Fitting a nanobody to a strand and loop surface of phosphopantetheine adenylyltransferase

This site on Chloroflexus aurantiacus phosphopantetheine adenylyltransferase mixes hydrophobic side chains with charged groups and exposed backbone. A binder has to cover the greasy parts without taking water from polar groups and leaving them unpaired. All structures and binding effects here are computed predictions, not experimental findings.

Target sequence: MRIAIYPGSFDPVTYAHLDIARRATRIFDRVIMAVFDRPQKRLLFSTAERLQLLQAVTADLVNVEATSYEMLTVEFARQVGACAIVRGLRAGSDFEAEFQMAQVNQTIDPNIEVVVLMAGRQFAHISSTAVREMASLGRDPVEFTPPVVVAALREKFAQRG

Starting nanobody: EVQLVESGGGLVQAGGFLRLSCELRGSTDFSGKYAWFRQAPGKEREFVAGMNFGTGYNEFVKGRFTISRDNAKSTVYLQMSSLKPEDTAIYFCARLGPIRRASGGPFNDYWGRGTQVTVSS

This is the structural model for those sequences.
């Protein structure tokens, strides 16, 4: 069974993330979307909230599971028996950072491949940062993320008022 | 104890049809994610089809196989059509569970024993 992890902050999850996860299921039998659990205050949603949203938006993707982790990504991959780490790249994204992290991961465990999927053209403008910015300015990001996430963003920013 | 019982396998000629059944026994809760996997000789077990609120199919079987469920019978079906010799495998039914939290181990799935499907040319 070929298992891949797709790690990220997912703050929040977007249609671009879901596109990558869905395309990864064409290569792997099971895909784990893995929320990195960090004690950082600059994230909009807690780890539990990010995981809950991931679970909600992937419910119809039968071979996609969501979880959280708080160790090195390659160690988590080894722990769950994954053969690969999946990452997405957007146009104008952090290629250099992804390349360096892939080299670090290969140093730690050369048996875990890093697989990079380029964002689809229709999703190239979608980012969690754009989603958070739109919501903070009172614009529901309905084109960028599923309705359950839009509702969560609405509630998050209403609590600030 | 939750048990999954597959049936409906057998020998069929290329181009033929089969319907596999997977009955849940030992539980009244038929909710959750159900899937078919297959394992050919010398190959790793691979995902074929699954369902929960939606359905998903491996690209190799898209358009030829259909997964469905009958809640009254607590049974999941795999309708197989246009069968090819490369579809020859043991087919396993599974109830897909969450990833295990303790030690970060593998998935907490329930598996049937499998049913043999053999497609002759």
């Amino acid at each position: 069974m070929r298992i891949a992890i797709y790690p990220g902050s997912f703050d929040p999850v977007t249609y671009a993330h879901l596109d990558i996860a869905r395309r990864a299921t064409r290569i792997f039998d099971r895909v784990i979307m893995a929320v990195f659990d960090r004690p950082q205050k600059r994230l909009l949603f807690s780890t539990a909230e990010r995981l809950q949203l991931l679970q909600a938006v992937t419910a119809d993707l039968v071979n996609v599971e969501a979880t959280s982790y708080e160790m090195l990504t390659v160690e988590f991959a080894r722990q769950v028996g994954a053969c690969a780490i999946v990452r997405g790249l957007r146009a104008g994204s952090d290629f250099e950072a992804e390349f360096q992290m892939a080299q670090v991961n290969q140093t730690i465990d050369p048996n875990i491949e890093v697989v990079v999927l380029m964002a689809g053209r229709q999703f190239a403008h979608i980012s969690s940062t754009a989603v958070r910015e739109m919501a903070s300015l009172g614009r529901d990001p309905v084109e960028f993320t599923p309705p359950v996430v839009v509702a969560a963003l609405r509630e998050k920013f209403a609590q600030r008022g | 104890e939750v048990q999954l019982v597959e049936s409906g396998g057998g020998l069929v000629q290329a181009g033929g049809f089969l319907r596999l059944s997977c009955e849940l026994r030992g539980s009244t809760d038929f909710s959750g994610k159900y899937a078919w996997f297959r394992q050919a000789p010398g190959k790793e077990r691979e995902f074929v089809a699954g369902m929960n609120f939606g359905t998903g199919y491996n690209e190799f079987v898209k358009g030829r196989f259909t997964i469905s469920r009958d809640n009254a019978k607590s049974t999941v079906y795999l309708q197989m059509s246009s069968l090819k010799p490369e579809d020859t495998a043991i087919y396993f039914c599974a109830r897909l569970g969450p990833i295990r939290r303790a030690s970060g181990g593998p998935f907490n799935d329930y598996w049937g024993r499998g049913t043999q499907v053999t497609v002759s040319s």

Numbering is sequential along each chain, and residues belong to the nanobody unless marked as the target's. At the start, K33 in CDR1 reaches target V62, V64 and E65, CDR2 meets the loop at target A59, and CDR3 covers the strands carrying target I3, R30 and I32. The framework contacts target M1, D29 and N63. Each design modifies the running best, initially this nanobody.

The first design changes N to M at position 52 and F to M at position 53. Predicted affinity for the target is reduced. In CDR2, N52 hydrogen-bonds to the backbone of target A59, and F53 rests against the same residue. M52 only grazes the loop, and M53 finds no lasting contact. Methionine cannot replace the amide's hydrogen bond, and a new bond from R101 to the backbone of target S68 apparently does not compensate.

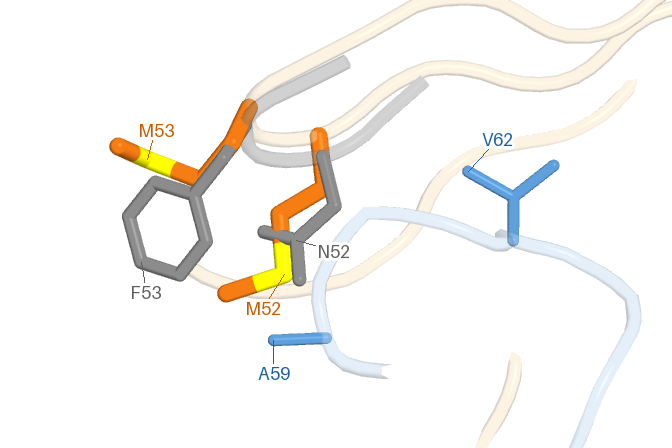
N to M at 52 and F to M at 53 beside target A59 and V62, with old side chains gray, new ones orange and target residues blue. Dashes in these pictures mark polar contacts in a single prediction; a bond that most other predictions lack is treated as absent in the text.

The next design has F to I at position 53 and G to N at position 97. The prediction is a steep decline from the running best. Originally, F53 touches target A59, while G97 in CDR3 lies close to target R30 and E65. The variant cannot be placed reliably, so its contacts offer no explanation.

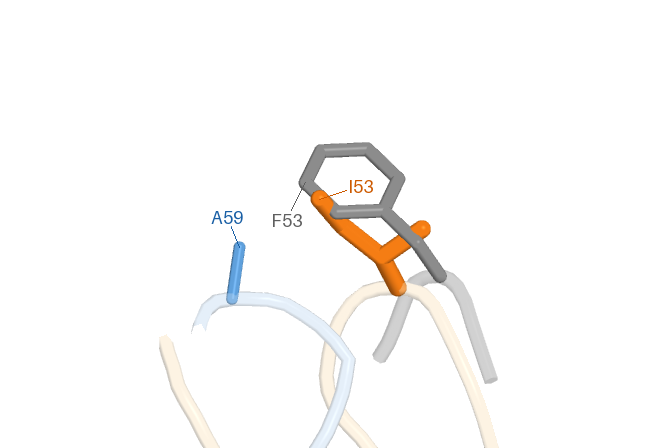
F to I at 53 beside target A59.

Changing M to Y at position 51 and G to L at position 104 appears to compromise modelled binding severely. M51 in CDR2 only skims target V62, as G104 in CDR3 does target Q79 and V80. Larger side chains may not fit there, but without a dependable structure for the variant, that is a guess.

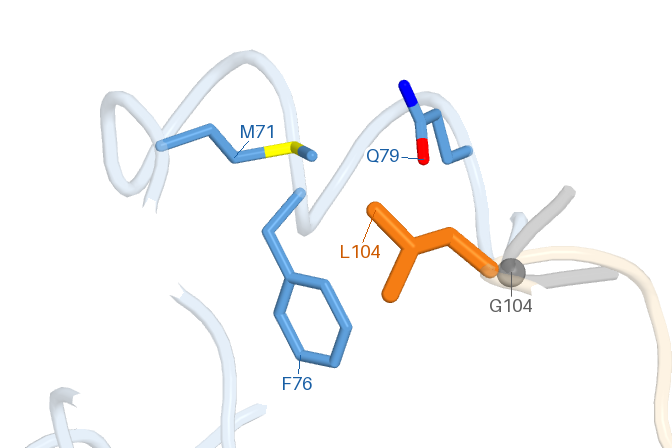
G to L at 104 with target M71, F76 and Q79.

The pair F to I at position 107 and D to G at position 109 greatly compromises predicted affinity. In CDR3, F107 lies against target I3, R30, I32 and E65, and D109 forms a salt bridge with target R30. No convincing binding arrangement remains. Losing the broad ring, the charge or both could be responsible.

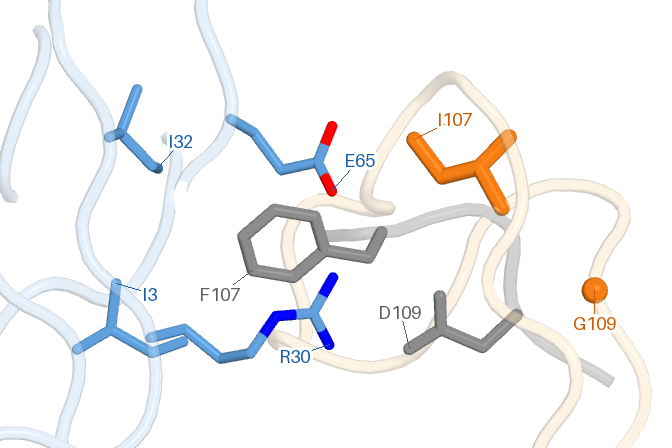
F to I at 107 and D to G at 109, laid onto the earlier pose, with target I3, R30, I32 and E65.

Substituting F to T at position 53 and A to G at position 102 seems to enhance computed affinity. T53 trades the ring's packing on target A59 for light contact with target A59 and D60, and G102 in CDR3 newly brushes target Q79. K33 loses its salt bridge to target E65. These contacts do not explain the gain, though a small polar residue may suit the acidic loop. Both substitutions carry forward.

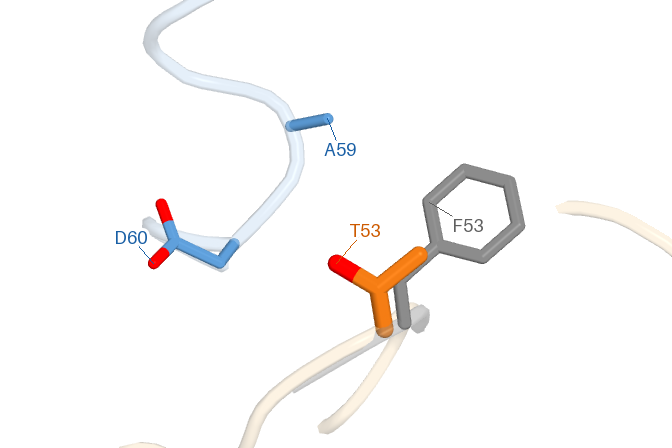
F to T at 53 beside target A59 and D60.

After K to Y at position 33 and N to V at position 52, predicted affinity is sharply reduced. K33 lies against target V62 and donates a hydrogen bond to the backbone of target V64, while N52 bonds to that of target A59. The variant has no trustworthy placement. Valine's side chain cannot hydrogen-bond and tyrosine has a very different shape from lysine, so both backbone attachments may be lost.

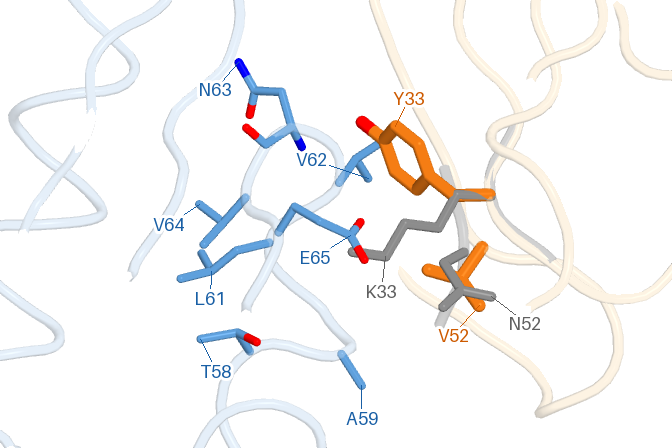
K to Y at 33 and N to V at 52, laid onto the earlier pose, near target A59, V62, V64 and E65.

For G to Q at position 56 and N to S at position 58, the prediction is an improvement over the running best. Where G56 in CDR2 hardly reaches target V62, Q56 hydrogen-bonds to its backbone and to target T25 and N63. S58 gives up a faint contact with target D29. The glutamine's bonds are a plausible cause, although it is not tested alone. Both substitutions are kept.

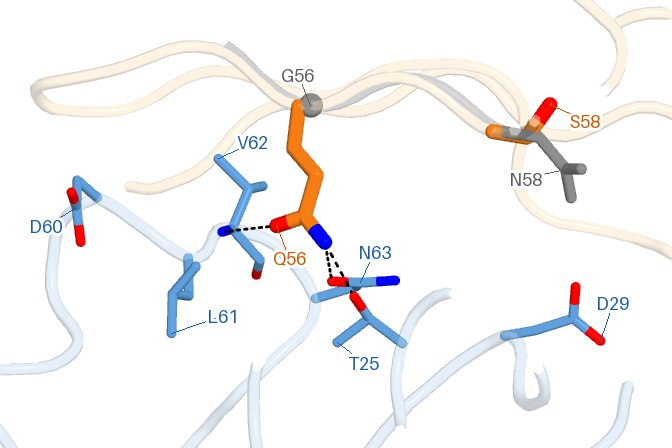
G to Q at 56 and N to S at 58 near target T25, D29, V62 and N63.

Changing G to R at position 54 and P to K at position 106 appears to boost modelled binding. R54 settles against target D60, which glycine only grazes, and neither residue at 106 holds a contact. T53 now hydrogen-bonds to target D60, and K33 gains target A59 and the backbone of target L61, while I99 leaves target T67. A closer fit around the acidic loop may account for the gain. This becomes the running best.

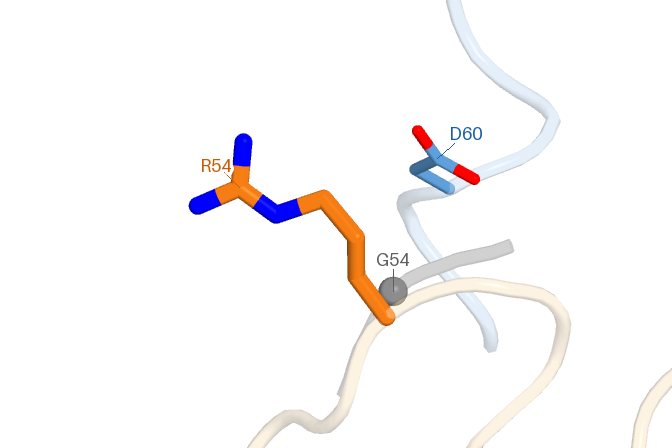
G to R at 54 beside target D60.

The pair K to E at position 33 and F to L at position 107 strongly compromises predicted affinity. Glutamate cannot donate lysine's hydrogen bonds to the backbone of target L61 and V64, and would put negative charge near target E65. Leucine offers less surface to target I3, R30 and I32. Either could explain why no reliable complex emerges.

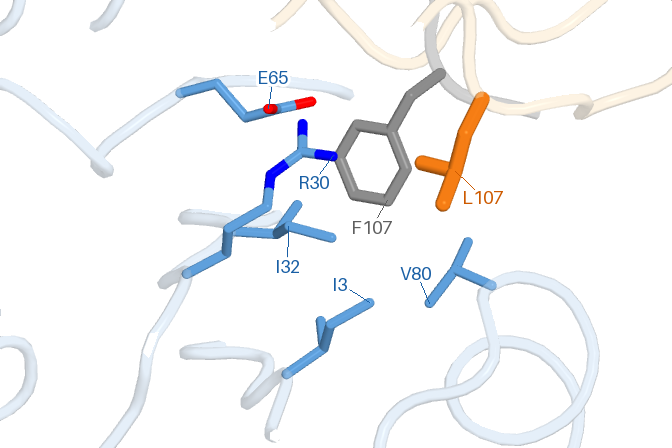
F to L at 107 with target I3, R30, I32, E65 and V80.

Substituting Q to V at position 56 and G to Q at position 97 seems to enhance computed affinity. V56 stays against target V62 but gives up glutamine's backbone bond there and its contact with target L61. Q97 loses glycine's backbone bond to target R30 and only skims target E65. The benefit may be indirect: K33 regains its salt bridge, F37 meets target R30, and the T53 backbone bonds to target D60, although I99 loses target V80. Both substitutions carry forward.

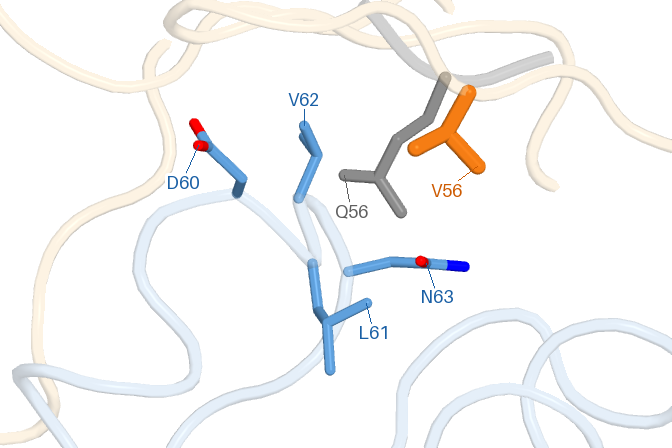
Q to V at 56 beside target D60, L61, V62 and N63.

After T to I at position 53 and K to P at position 106, predicted affinity is much reduced. Isoleucine is branched like threonine but lacks its hydroxyl, and the side-chain and backbone bonds to target D60 disappear. P106 brushes target Q79, but G104 loses its backbone bond to that residue, and K33 leaves target A59. A new salt bridge from R54 to target D60 and a backbone bond from I99 to target E65 apparently cannot offset this.

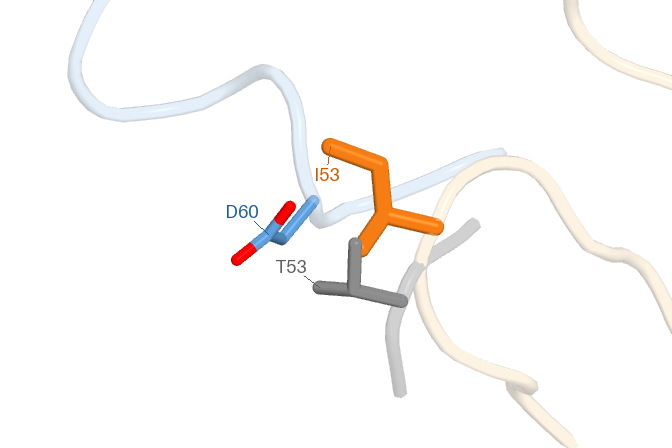
T to I at 53 beside target D60.

For I to R at position 99 and F to L at position 107, the prediction is a large decline from the running best. R99 gains a salt bridge to target E65 and a backbone bond to target Q55, but loses isoleucine's contact with target I32. L107 keeps none of the ring's packing, and K33 loses its own bridge to target E65. The new polar contacts seem a poor exchange for hydrophobic cover over the strands.

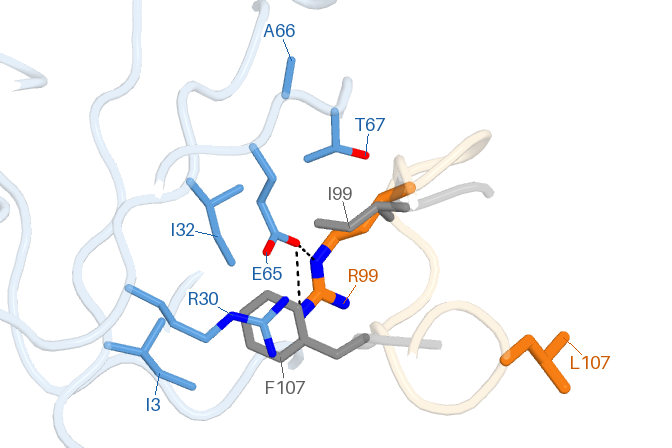
I to R at 99 and F to L at 107 near target I3, R30, I32, E65 and T67.

Changing G to M at position 104 and G to I at position 105 appears to compromise modelled binding badly. M104 leans on target Q79 in place of glycine's backbone bond, and I105 turns glancing contacts into packing on target E65 and V80. Farther away, K33, F37 and T53 all lose contacts, suggesting that bulk in this part of CDR3 shifts the whole nanobody.

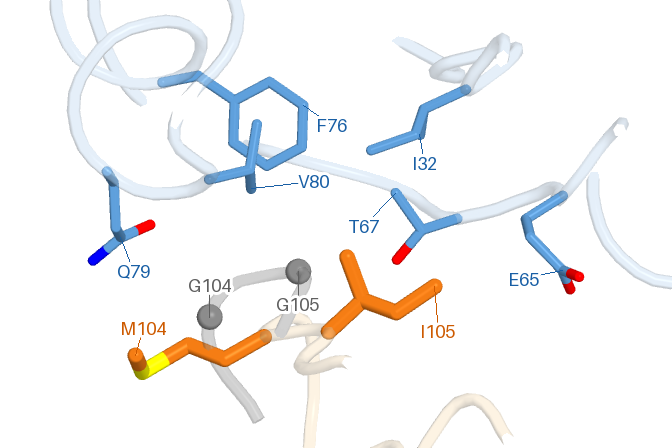
G to M at 104 and G to I at 105 near target E65, F76, Q79 and V80.

The pair T to H at position 53 and G to A at position 104 compromises predicted affinity. H53 keeps the backbone bond to target D60 but replaces the hydroxyl's bond with packing. A104 loses the backbone bond to target Q79. The K33 salt bridge and the L96 contact with target R30 also go. Either substitution could be disturbing the fit.

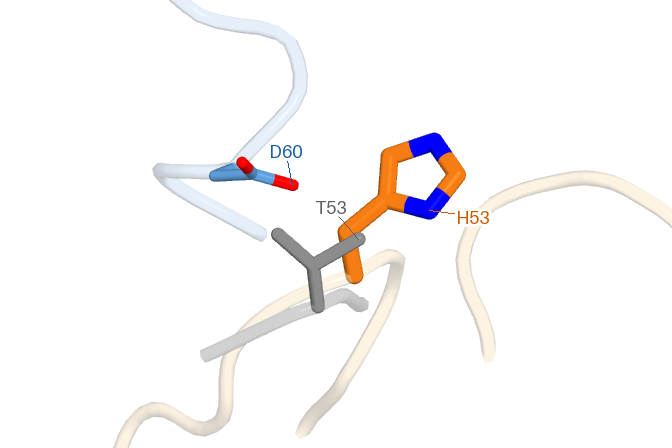
T to H at 53 beside target D60.

Substituting K to L at position 33 and V to S at position 56 seems to diminish computed affinity greatly. Leucine can supply neither lysine's bonds to the target backbone nor its bridge to target E65, and serine offers target V62 less hydrophobic surface. The variant has no credible docked position, so these reasons remain inferences.

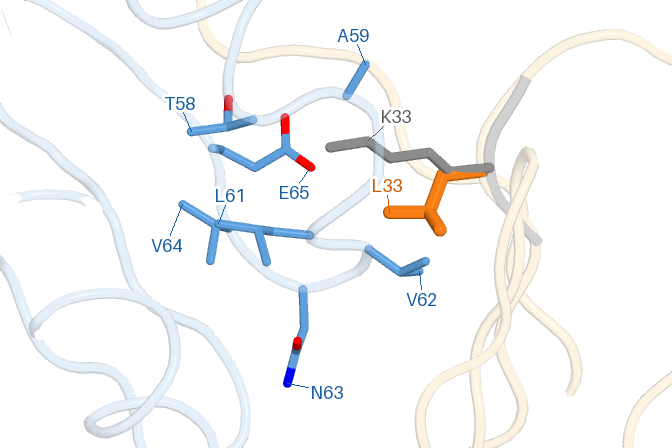
K to L at 33, laid onto the earlier pose, near target A59, L61, V62, V64 and E65.

The best design overall is the one that introduces V56 and Q97. It also carries T53, R54, S58, G102 and K106, and is predicted to bind far better than the start, with a confidently modelled interface.

Final sequence: EVQLVESGGGLVQAGGFLRLSCELRGSTDFSGKYAWFRQAPGKEREFVAGMNTRTVYSEFVKGRFTISRDNAKSTVYLQMSSLKPEDTAIYFCARLQPIRRGSGGKFNDYWGRGTQVTVSS

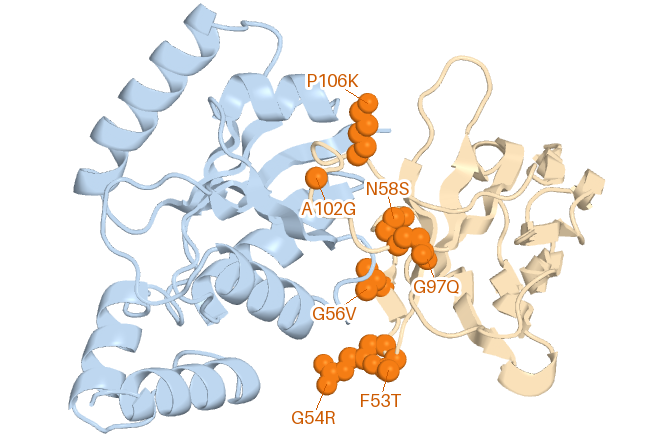
The final complex, with the target pale blue, the nanobody pale orange and side chains that differ from the start as orange spheres.

Along the stretch from target A59 to E65, the predictions favor well-placed hydrogen-bond donors: lysine at 33 for the target backbone and target E65, asparagine at 52 for the backbone of target A59, and threonine at 53 for target D60. Arginine at 54 and valine at 56 add packing. Over the strands, they favor hydrophobic L96 and I99 and an aromatic F107, with D109 pairing with target R30. Framework F37, F47 and W111 cover the region around target M1 and D29, and E59 in CDR2 pairs with target R26.

Because substitutions come in pairs, individual effects remain inferred. Still, the predictions favor keeping glycine at 104 and 105, and disfavor designs that replace K33, shrink F107 or put hydrophobic residues at 52 or 53. Extra packing or a new salt bridge is not expected to help when it unsettles these contacts.